Student: The target is a response regulator receiver domain-containing protein: MTGSKILIVEDEADHGVELKRILERNGHKVLGPAPDCSSALEILWRERPDFAFVDTHLGSETCEAVLEECEKQDVPVIITTSMNLGTPGFIGTRSSIGKPLAEDEVNTAVLRLSA
The starting nanobody is: QVQLVESGGGLVQAGGSLRLSCAASGRTSNLYATGWYRQAPGKQRELVAAIYRDGTTEYGDFVKGRFTISRGNAKNTVYLQMNSLSVEDTAVYYCAAGRYYTLGADLSDESTADYWGQGTQVTVSS

Predicted structure:
Amino acid sequence: MTGSKILIVEDEADHGVELKRILERNGHKVLGPAPDCSSALEILWRERPDFAFVDTHLGSETCEAVLEECEKQDVPVIITTSMNLGTPGFIGTRSSIGKPLAEDEVNTAVLRLSA
Amino acid sequence: QVQLVESGGGLVQAGGSLRLSCAASGRTSNLYATGWYRQAPGKQRELVAAIYRDGTTEYGDFVKGRFTISRGNAKNTVYLQMNSLSVEDTAVYYCAAGRYYTLGADLSDESTADYWGQGTQVTVSS
């Protein structure tokens, strides 16, 4: 397996599946998607990822415990929440899903955090 | 926690140069970018320059090639070389750093920064 080990924390199934496809297509191993804070924490306690993509608004709750655990383990975090809800782009609408620009944003983020 | 300390500000004549420094300490390993914002009196804070972990850089439109951001040997210090200064560059310059990379946002949005320094005054006289 080449590439990085990447955790996805996301409760919206369509968003998690699309991000997982992008990352796997680019040679990464995906942990999750974890749909809630407790399952994300269980993954972090068992297996340290190289990076995490985190939606900090999982359902009706903020998942700051996941962010704190990532900081404790020195796991870089990529945030998806604010982009997905009110802004055209990465995974916010069906017309934007699968566009090369959105995949490029994911790949750029991974590269910037890999240095 | 991360602490950011700026230095190098001061008074300079128009056309002159200054070099600002930002020293980062604490848990710096997860910072994805470090850079500079500025705020002139009565204006909103705006991005001056940023350098990402991978060494790529970003500049505010007003910079127009006059400023250069770079990282020091120890990687915990970031510099802003400011050349061809004009009175419009007078502002408080803040070092800032981001811990959480937000997809689709860019560094021109100051909410992308999680840590801030106290600021250093740059004053350009005519």

Tutor: All structures and outcomes here come from comparing predictions, not from measurements.

Student: Could Leu103→Tyr give the binder a tighter hold on the target?

Tutor: No, the predicted hold is looser. Leu103, in CDR3, nestles against the target's Ile78, Thr80, Glu105 and Val106, and its backbone hydrogen-bonds to that of Ile79. With tyrosine the binder has no reliable placement, perhaps because the ring fits that space poorly.

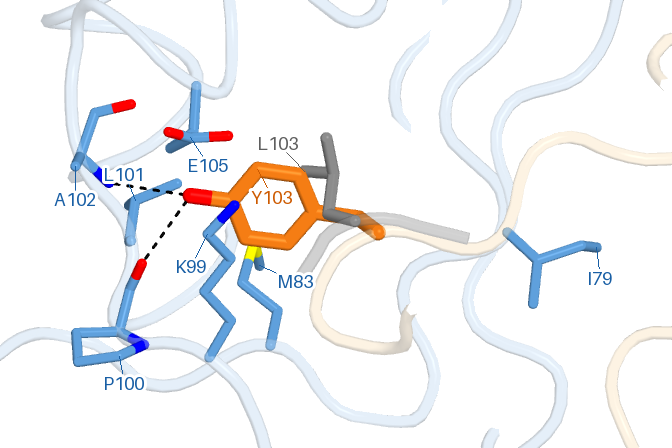
Leu103→Tyr, with the old side chain gray, the new one orange, and target residues including Ile79 and Glu105 blue. In every panel, a dashed line is a polar contact in that particular model; the text goes by what most predictions agree on, which may be fewer bonds.

Student: Would a Leu103→Thr variant be preferred over the baseline, our best design so far?

Tutor: No, the baseline is predicted to bind far better. The variant's position is again uncertain. Short, polar threonine probably cannot cover the surface leucine does, so both steps suggest that size and shape matter here.

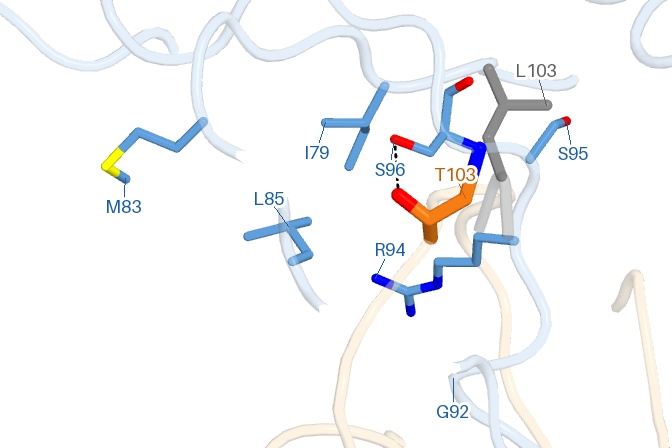
Leu103→Thr, with target residues including Ile79, Met83 and Arg94.

Student: Tell me whether Arg99→Phe affects binding.

Tutor: It seems to: predicted binding weakens. Arg99, in CDR3, lies against the target's Glu71 and forms a salt bridge with it. Phenylalanine has no charge to offer, which may be why no convincing complex emerges.

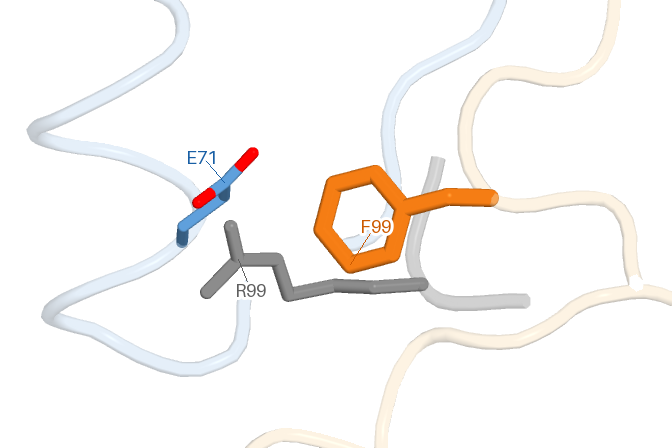
Arg99→Phe, with the target's Glu71.

Student: Is binding lower or higher after Arg27→Glu?

Tutor: Lower, in the prediction. Arg27, in CDR1, hydrogen-bonds to the target's backbone at Glu71. The new contacts are unclear, but glutamate cannot donate that bond and may be repelled by this acidic patch.

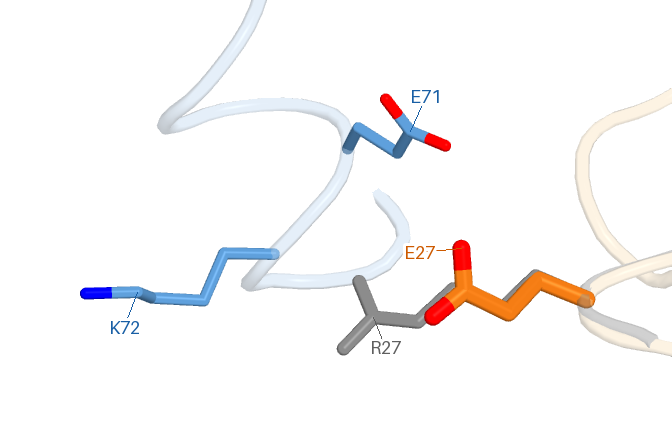
Arg27→Glu overlaid on the baseline pose, with the target's Glu71 and Lys72.

Student: Is Asn30→Asp + Tyr32→Met likely to be harmful to binding?

Tutor: Yes, the predicted harm is large. In CDR1, Asn30 rests against the target's Asp74, while Tyr32 only grazes its Leu113. The variant cannot be placed with confidence. Repulsion between neighbouring aspartates is plausible, but this step cannot separate the two mutations.

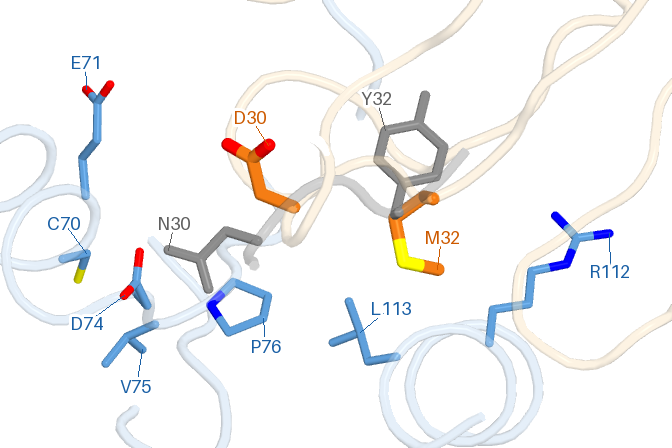
Asn30→Asp + Tyr32→Met, with target residues including Asp74 and Leu113.

Student: Would Tyr52→Asp + Arg53→Val be preferred over the baseline?

Tutor: No, the baseline is expected to bind much better. In CDR2, Tyr52 leans on the target's Arg112 and hydrogen-bonds to it, while Arg53 brushes the target's Pro76, Arg112, Leu113 and Ala115. Aspartate could in principle pair with arginine, yet no dependable arrangement appears. Losing the ring, the positive charge or both could be responsible.

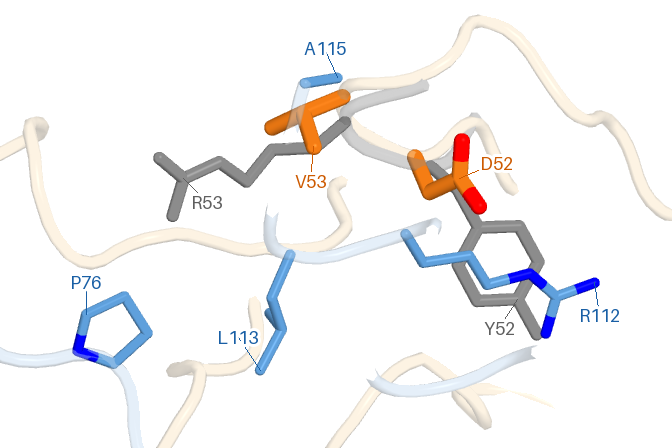
Tyr52→Asp + Arg53→Val overlaid on the baseline pose, with the target's Pro76, Arg112, Leu113 and Ala115.

Student: Could Arg53→Glu alone tighten the hold?

Tutor: No, the modelled hold is far looser, with no settled pose. Arginine's light contacts do not explain so large a loss. A negative charge may be unwelcome near the end of the target chain.

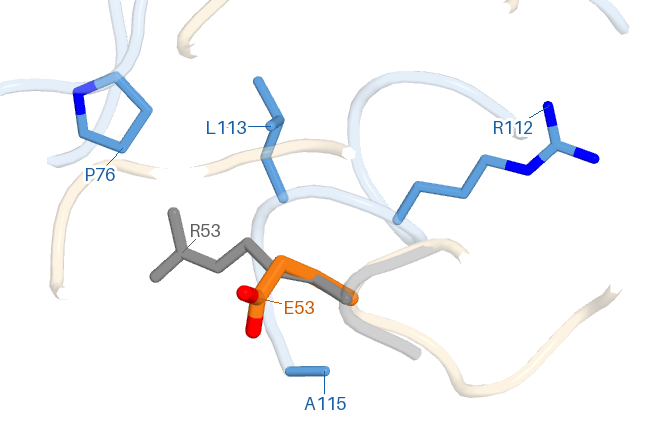
Arg53→Glu overlaid on the baseline pose, with the target's Pro76, Arg112, Leu113 and Ala115.

Student: Tell me whether Gly104→Ile affects binding.

Tutor: It seems to: predicted binding weakens sharply. Gly104, in CDR3, just reaches the target's Glu105, and where isoleucine would sit is uncertain. The loop may need glycine's small size or its unusual backbone freedom.

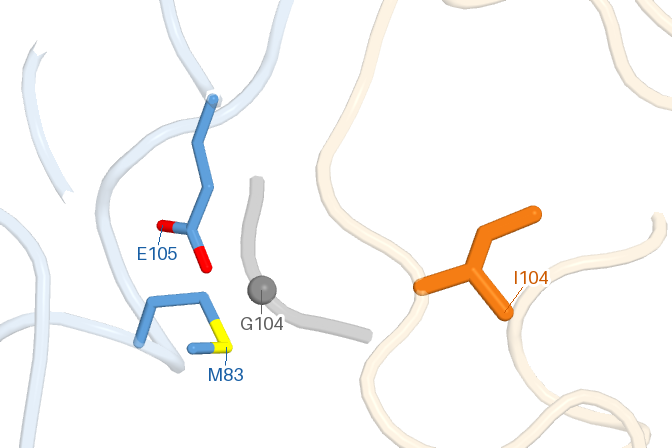
Gly104→Ile overlaid on the baseline pose, with the target's Met83 and Glu105.

Student: Is binding lower or higher after Tyr101→Trp?

Tutor: It is predicted to be lower. Tyr101, in CDR3, pairs its backbone with the target strand at Val77 and Ile79. It also presses against the target's Ile78, Ala109 and Arg112, and hydrogen-bonds to that arginine. Tryptophan keeps the backbone pairing and still meets Ala109 and Arg112, but loses the Ile78 contact and the bond to Arg112, which probably accounts for the drop.

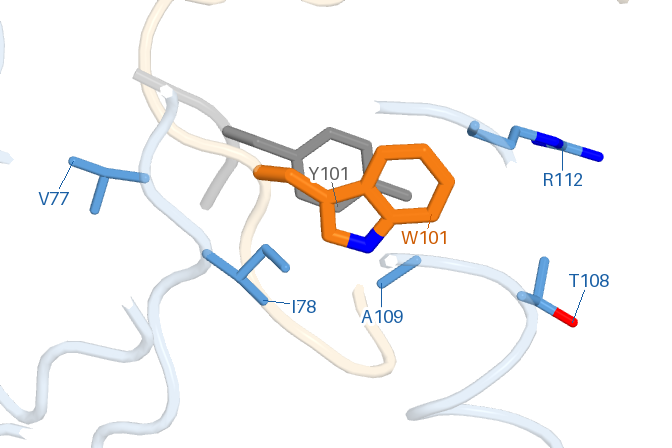
Tyr101→Trp, with target residues including Ile78, Ala109 and Arg112.

Student: Is Tyr101→Thr likely to be harmful?

Tutor: Yes, it is predicted to be very harmful. Tyrosine's contacts with the target's strand and helix give way to an unreliable pose. Since tryptophan costs less, an aromatic ring seems important, with tyrosine the better fit. The starting design is still the baseline.

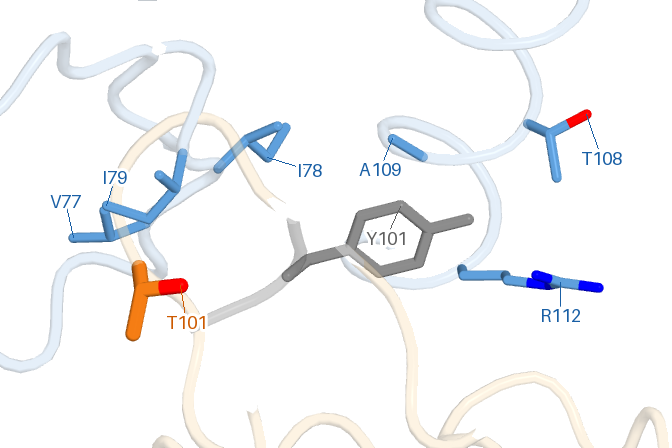
Tyr101→Thr overlaid on the baseline pose, with target residues including Val77, Ile78, Ile79 and Arg112.

Student: Could Ser29→Gly give the binder a tighter hold?

Tutor: Yes, the predicted hold is tighter, and this becomes the baseline. Ser29, in CDR1, hydrogen-bonds to the target's Asp74, which glycine only skims. The gains come elsewhere: binder Asn30 meets target Glu71, binder Arg53 hydrogen-bonds to the backbone of target Leu113, and binder Asp54 meets target Leu111. Glycine's flexibility may let the loops settle more snugly, outweighing the lost bond.

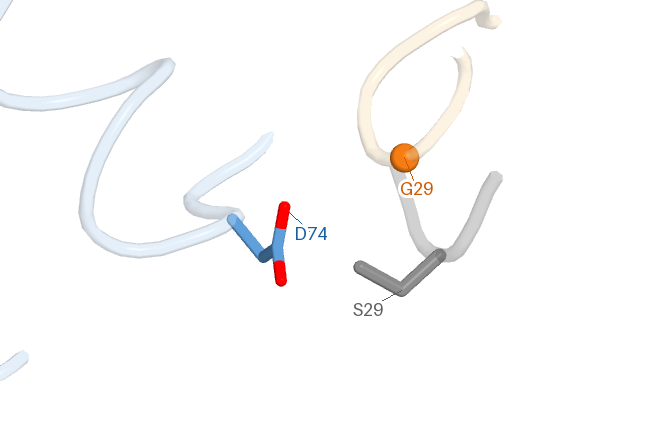
Ser29→Gly, with the target's Asp74.

Student: Would an Asp54→Tyr variant be preferred over this baseline?

Tutor: No, the baseline is predicted to bind far better. Asp54, in CDR2, sits against the target's Leu111 and Arg112, with backbone-to-backbone hydrogen bonds to Arg112 and Ser114. Tyrosine leaves the binder's placement in doubt, possibly because its ring is too bulky for so close an approach.

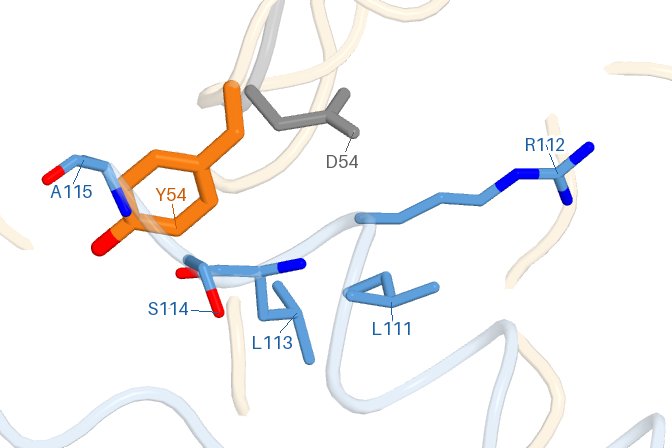
Asp54→Tyr overlaid on the baseline pose, with target residues Leu111 through Ala115.

Student: Tell me whether Asp54→Asn affects binding.

Tutor: It seems to: predicted binding improves, so Asn54 joins the baseline. It keeps aspartate's contacts and adds a hydrogen bond to the target's backbone at Leu111, while binder Arg53 now rests on target Pro76. Helix ends like this one tend to expose carbonyl oxygens. Asparagine probably suits it because it matches aspartate's size but can donate a hydrogen bond.

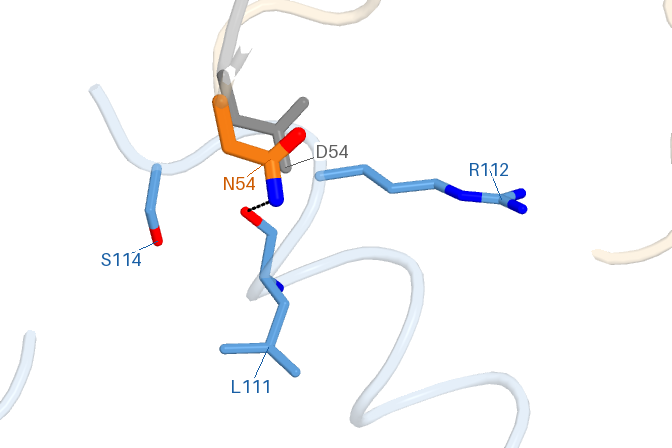
Asp54→Asn, with the target's Leu111, Arg112 and Ser114.

Student: Is binding lower or higher after Glu110→Pro?

Tutor: Neither; it is predicted to stay essentially the same. Neither residue makes a lasting target contact from this CDR3 position, which may explain the indifference. The baseline keeps Glu110.

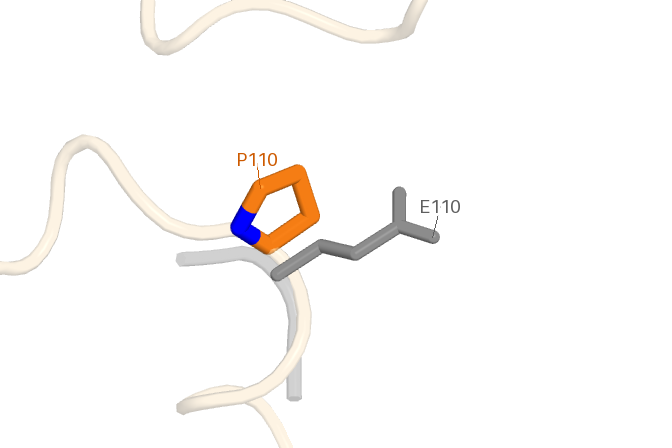
Glu110→Pro, with no target residue near enough to be drawn.

Student: Is Tyr32→Val + Thr102→Ile likely to be harmful?

Tutor: No, it is predicted to be beneficial, and both mutations are kept. In CDR1, Tyr32 by now lies against the target's Leu113, and valine preserves that contact. In CDR3, Thr102 only grazes the target's Ile79 in the baseline, whereas isoleucine fits against it. A better hydrophobic match is plausible, though neither mutation is tested alone.

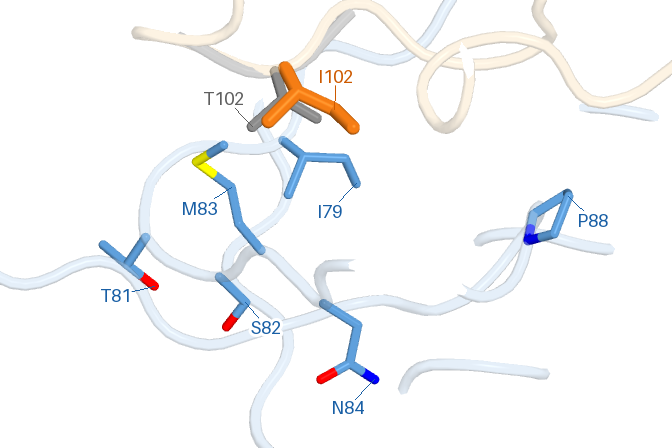
Thr102→Ile, with target residues including Ile79, Thr81 and Met83.

Student: Which design is best overall?

Tutor: The one carrying Ser29→Gly + Tyr32→Val + Asp54→Asn + Thr102→Ile. Its interface is confidently modelled, and it is predicted to bind far better than the start: QVQLVESGGGLVQAGGSLRLSCAASGRTGNLVATGWYRQAPGKQRELVAAIYRNGTTEYGDFVKGRFTISRGNAKNTVYLQMNSLSVEDTAVYYCAAGRYYILGADLSDESTADYWGQGTQVTVSS

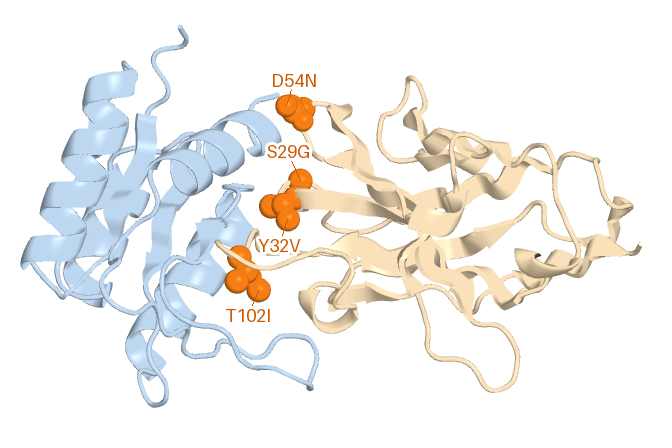
The whole final complex, with the target pale blue, the binder pale orange and side chains that differ from the start as orange spheres.

Student: What does this target want from a binder?

Tutor: The predictions favor a CDR3 that pairs its backbone with the target's Val77 to Ile79 strand and covers the surrounding hydrophobic surface. On the binder, that means Tyr100 against target Leu67, Val77 and Ile79, tyrosine at 101, leucine at 103 and glycine at 104. Nonpolar Ile102 and Val32 are favored as a pair.

On one side, the target's acidic Glu71 and Asp74 form salt bridges with the binder's Arg99 and Arg27 respectively, with neutral Asn30 and flexible Gly29 nearby. On the other, target Arg112 takes a hydrogen bond from binder Tyr52 and a salt bridge from binder Glu58, while the binder's Arg53 and Asn54 donate hydrogen bonds to the backbone at the helix end.

The predictions argue against acidic residues at binder positions 27 and 53, trading Arg99 for a neutral ring, bulk at 54 or 104, and larger or smaller replacements for Tyr101 and Leu103.